Researcher: The target is a bacterial DUF3788 domain-containing protein: MTTENPERLIDKTETPTPERIEKHVGKRNYALWRALEEEIARRYPGVFEPDWLYGGKKHGWSLRYKKNRSFCTLIPEKNRFALCIVFGVEEQAKVETIKEELQPIVREQYDAAAVYHDGKWLLLGVSNKADLKDVLALLAIKRSPKIIK

The starting nanobody, numbered sequentially along its chain, is: QVQLVESGGGLVQPGGSLRLSCAASGSTFIVVGSGWYRQAPGKQRELVAHIDDGGDIDYADSVKGRFTISRDNAKNTVYLQMNSLKPEDTAVYYCNERRAPPPPGGGPLPPLTESWGQGTQVTVSS

Modeller: All structures and outcomes here are computed, and none is backed by experiment.

Researcher: Binder Leu109 lies against target Lys58 and His59 and hydrogen-bonds through its backbone to Arg8, while binder Glu114 pairs with target Arg64. Does L109N+E114W strengthen or weaken the complex?

Modeller: It weakens the predicted complex greatly. No reliable pose emerges, perhaps because hydrophobic packing and a salt bridge disappear together. The starting design remains our reference, the best so far.

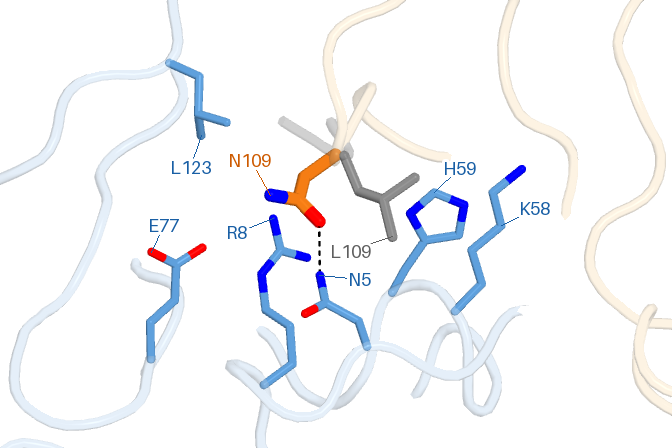
L109N is shown near target Arg8, Lys58 and His59, with the old side chain gray, the new one orange and target residues blue. Only one of the repeated predictions is pictured each time, with dashes for its possible hydrogen bonds; the text follows the consensus of the predictions, so the two can differ.

Researcher: Binder Phe29 touches target Tyr116, His117 and Trp121, and binder Arg98 hydrogen-bonds to the target's Tyr54 backbone. Would F29I+R98F be a gain or a loss for binding?

Modeller: A large predicted loss, with no trustworthy placement of the binder. Losing the aromatic packing, the hydrogen bond or both could be responsible.

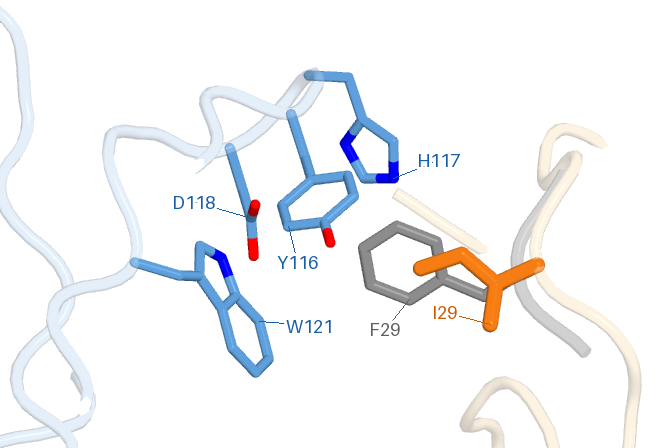
F29I is laid onto the earlier pose beside target Tyr116, His117 and Trp121.

Researcher: Binder Val32 contacts target Gly55 and shares His59 with binder Leu109. Would swapping the reference for V32Q+L109T improve our hit?

Modeller: No, it is a predicted setback. Both new residues touch target His59 and the Arg8 bond survives, but their Gly55 and Lys58 contacts go, and binder Leu112 leaves target Leu53. These more polar side chains may pack less well.

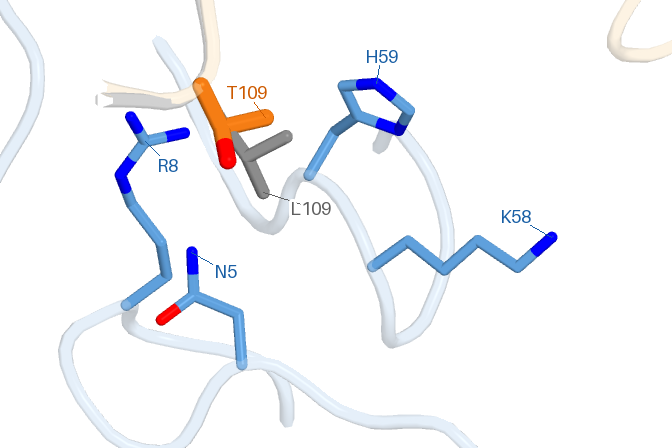
L109T is shown with target Arg8, Lys58 and His59.

Researcher: Binder Ala100 touches target His59, and binder Leu112 covers target Leu53, Gly55 and His59. Does A100S+L112P reduce binding?

Modeller: No, predicted binding increases, and this design becomes the reference. Ser100 adds a hydrogen bond to target His59, while Pro112 keeps the Leu53 and Gly55 contacts. The hydroxyl may help, or proline may stiffen the CDR3 loop.

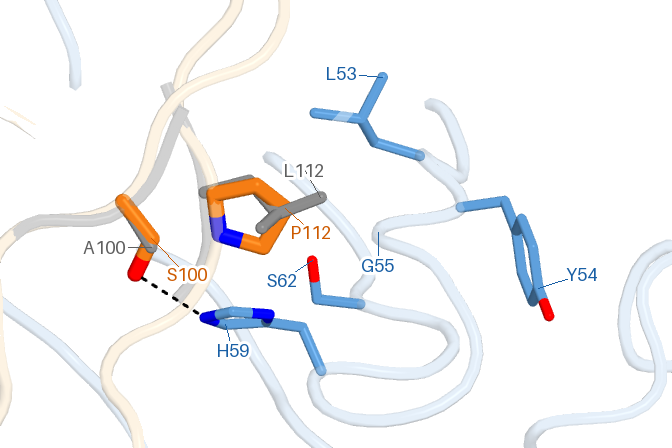
L112P and A100S appear with target Leu53, Gly55 and His59.

Researcher: Binder Thr28 grazes target His117, and binder Glu114 now rests on target Leu53 while pairing with Arg64. Does T28N+E114W give better affinity than the reference?

Modeller: No, predicted affinity is far poorer, and the pose is uncertain. Both designs containing E114W fare badly, suggesting that the salt bridge matters, though neither isolates it.

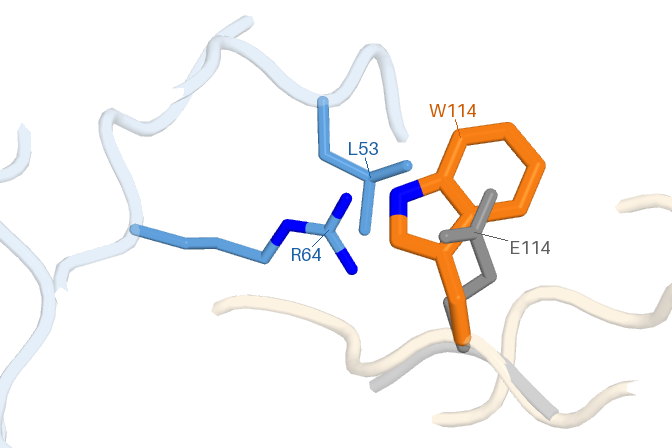
E114W is laid onto the earlier pose beside target Leu53 and Arg64.

Researcher: Binder Pro111 nestles among target Thr73, Ile75, Cys84 and Trp121. Does P111T weaken or strengthen the association?

Modeller: It sharply weakens the modelled association, leaving no dependable pose. Proline's compact ring probably suits this largely nonpolar patch on the target's strands, and may also hold the loop's shape.

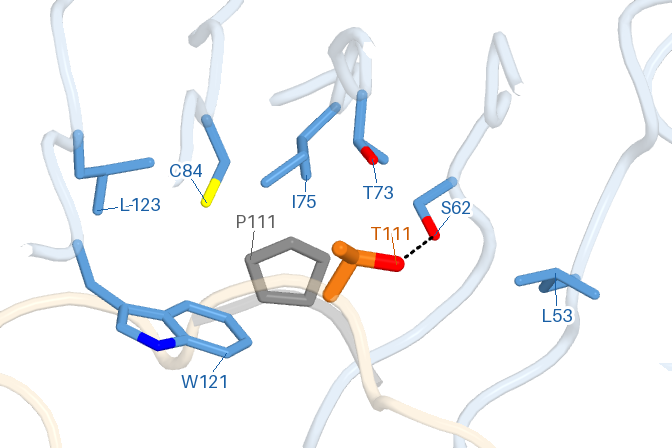
P111T is shown among target Thr73, Ile75, Cys84 and Trp121.

Researcher: At that same patch, does P111R strengthen or weaken the complex?

Modeller: It weakens it severely in the prediction, again without a credible pose. A long, charged side chain is probably hard to bury there.

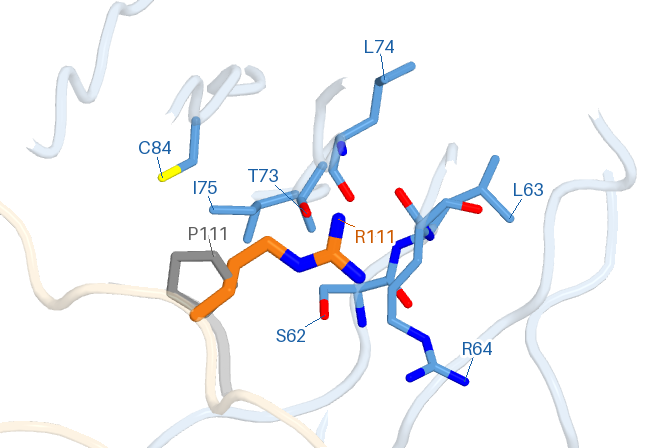
P111R is laid onto the earlier pose near target Arg64, Thr73, Ile75 and Cys84.

Researcher: Binder Pro104 touches target Ala114, and binder Pro110 touches target Trp121. Would P104R+P110L be a gain or a loss?

Modeller: A predicted gain, and both mutations join the reference. Arg104 reaches target Ala114 and Tyr116, Leu110 spans target Tyr116, Trp121 and Leu123, and binder Leu109 gains packing against target Arg8. Fuller coverage of the aromatic surface plausibly helps.

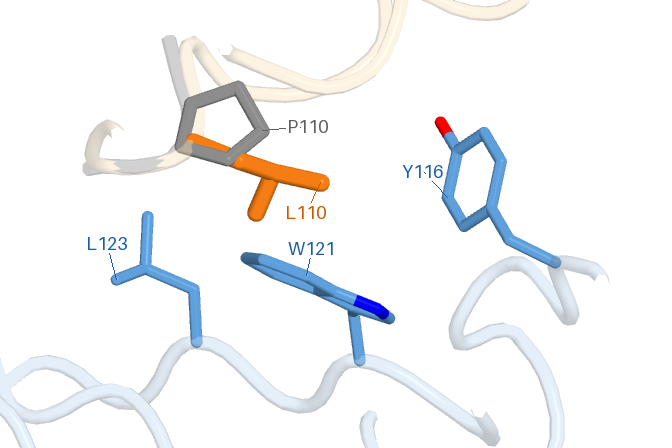
P110L appears with target Tyr116, Trp121 and Leu123.

Researcher: Binder Thr28 skims target His117, while binder Pro101 sits against target Tyr116 and Trp121. Would adopting T28L+P101E improve our hit?

Modeller: No, it is a major computed setback. Leu28 finds no stable contact. Glu101 keeps target Tyr116 but loses Trp121 and sits near Asp118, which probably repels it. Binder Phe29 and Pro102 also lose packing on target Trp121 and Tyr116, respectively.

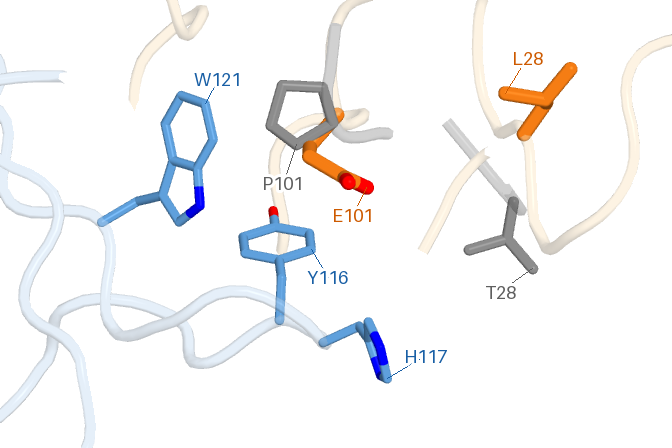
P101E and T28L are shown with target Tyr116, His117 and Trp121.

Researcher: Binder Asp58 forms a salt bridge with target Lys12, and binder Pro112 now contacts target Leu53 and His59. Does D58T+P112S reduce binding?

Modeller: Yes, predicted binding falls steeply. Thr58 offers target Lys12 only a hydrogen bond, Ser112 scarcely reaches target Leu53 and Gly55, and binder Pro102 loses packing on target Tyr116. Lost charge pairing and looser packing may both contribute.

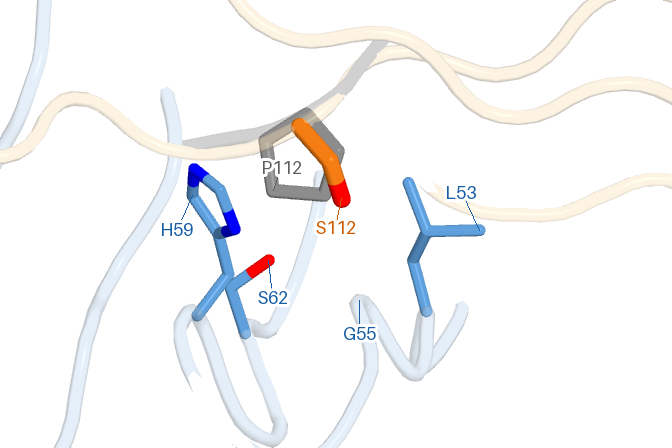
P112S appears with target Leu53, Gly55 and His59.

Researcher: Binder Arg98 touches target Leu53 and bonds to the Tyr54 backbone, while binder Leu109 lies along target Arg8, Lys58 and His59. Does R98E+L109Y give better affinity?

Modeller: No, much poorer affinity is expected. Glu98 retains target Leu53 but cannot donate arginine's hydrogen bond. Tyr109 keeps its backbone bond to target Arg8 but loses the packing there. Although binder Phe29 gains target Asp118, binder Pro102, Pro111 and Glu114 all shed contacts, suggesting a wider disturbance of CDR3.

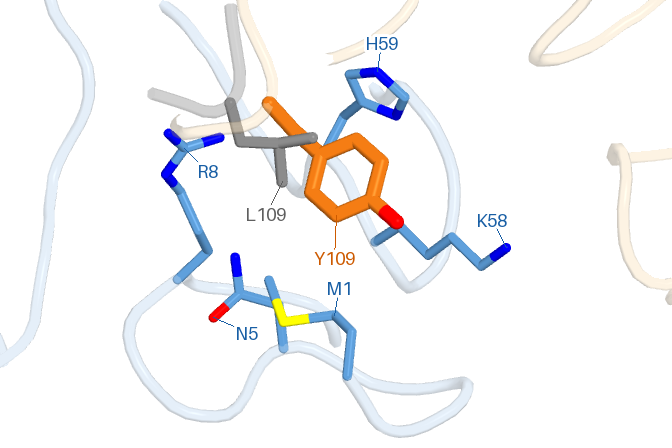
L109Y is shown with target Arg8, Lys58 and His59.

Researcher: Binder Asp52, in CDR2, has no lasting contact with the target. Does D52W weaken or strengthen the association?

Modeller: It strengthens the predicted association and is carried into the reference. Trp52 lies on target Tyr54, Gly55 and Gly56, and binder Asp58 gains packing against target Lys12. Glycines leave the backbone exposed, which likely suits a broad, flat indole ring.

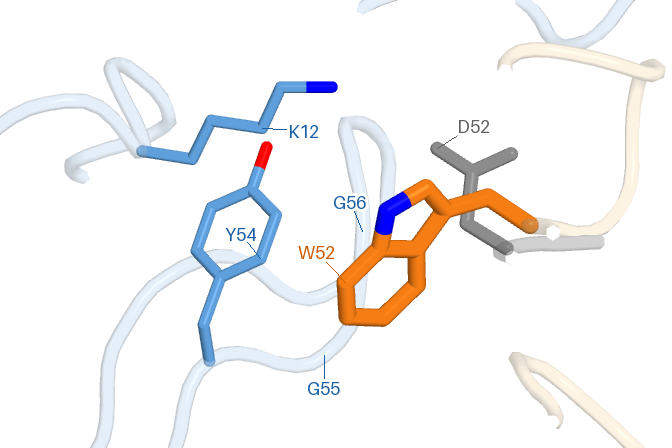
D52W appears with target Lys12, Tyr54, Gly55 and Gly56.

Researcher: Binder Val32 touches target Gly55. Binder Arg104 contacts target Ala114 and Tyr116 and now hydrogen-bonds to the Val115 backbone. Does V32L+R104I strengthen or weaken the complex?

Modeller: It does neither in the prediction, so the reference stays. Leu32 gains target His59 as binder Pro112 loses it, and Ile104 keeps the packing without the hydrogen bond. These changes may be minor or may cancel.

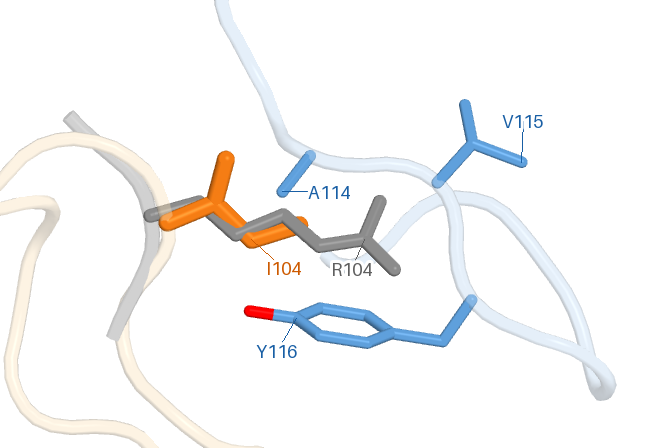
R104I is shown with target Ala114, Val115 and Tyr116.

Researcher: Binder Ser100 and Arg104 hydrogen-bond to target His59 and Val115, respectively. Would reverting them with S100A+R104P be a gain or a loss?

Modeller: Neither one, as modelled, and the reference is unchanged. Both bonds vanish, Pro104 misses target Tyr116, and binder Pro112 leaves target His59, so the contacts don't explain the tie. It hints that L112P and P110L matter more than their original partners, though neither is tested alone.

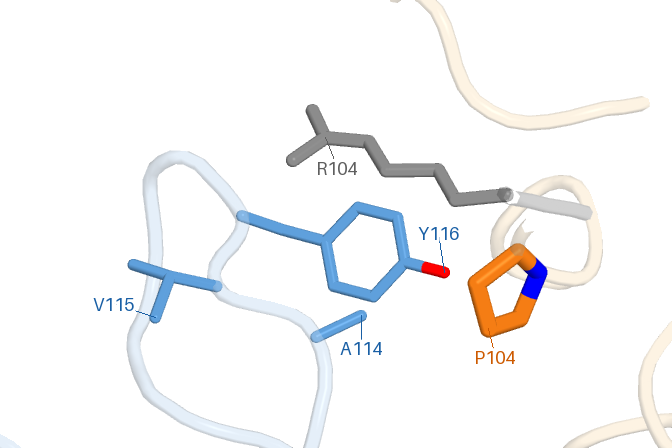
R104P appears with target Ala114, Val115 and Tyr116.

Researcher: Binder Pro102 rests on target Tyr116 and hydrogen-bonds to it through its own backbone, while binder Arg104 meets target Ala114, Val115 and Tyr116. Would switching to P102I+R104K improve our hit?

Modeller: No, it is a predicted lateral change. Ile102 loses the packing but keeps the backbone bond, and Lys104 reproduces arginine's contacts, which may be enough to preserve the fit.

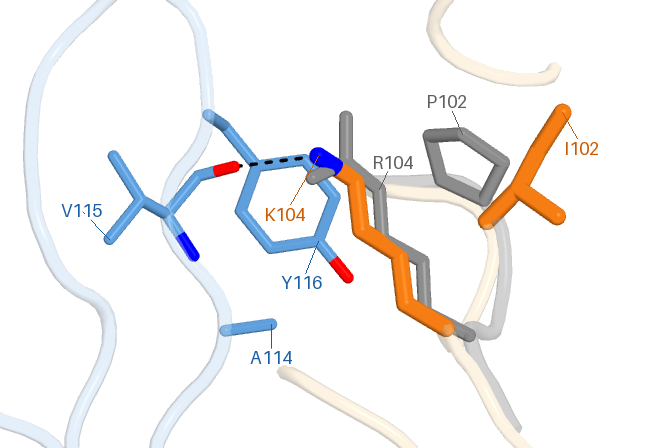
R104K and P102I are shown with target Ala114, Val115 and Tyr116.

Researcher: Which design is best overall?

Modeller: The one carrying D52W+A100S+P104R+P110L+L112P. Its interface is confidently modelled, and it is predicted to bind far better than the start: QVQLVESGGGLVQPGGSLRLSCAASGSTFIVVGSGWYRQAPGKQRELVAHIWDGGDIDYADSVKGRFTISRDNAKNTVYLQMNSLKPEDTAVYYCNERRSPPPRGGGPLLPPTESWGQGTQVTVSS

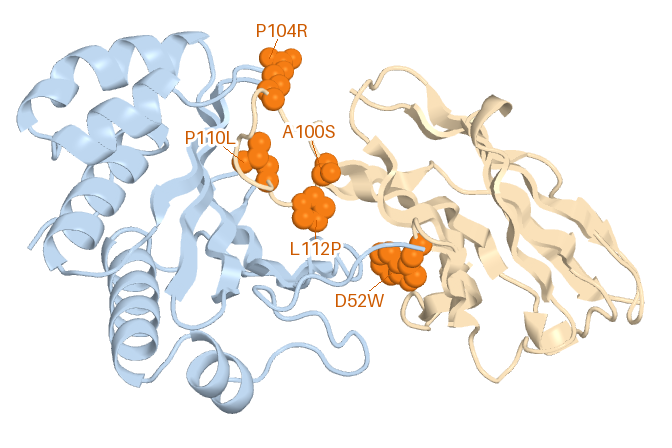
The final complex shows the target in pale blue and the binder in pale orange, with side chains that differ from the start as orange spheres.

Researcher: What does this target want from a binder?

Modeller: The predictions favor a largely nonpolar CDR3 core, with binder Pro111 seated among target Thr73, Ile75, Cys84 and Trp121, and a flat aromatic at binder position 52 over target Tyr54, Gly55 and Gly56. Single mutations support both choices.

Paired mutations give less certain support to binder Phe29, Pro101 and Leu110 around target Tyr116 and Trp121, and to binder Leu109 and Pro112 near target His59. They also favor keeping binder Glu114 and Asp58 opposite target Arg64 and Lys12, and binder Arg98 as a donor to the target's backbone. Binder positions 100, 102 and especially 104 appear more forgiving.

The predictions argue against polar or bulky replacements for binder Pro111, an acidic residue beside target Asp118, and designs that give up those salt bridges.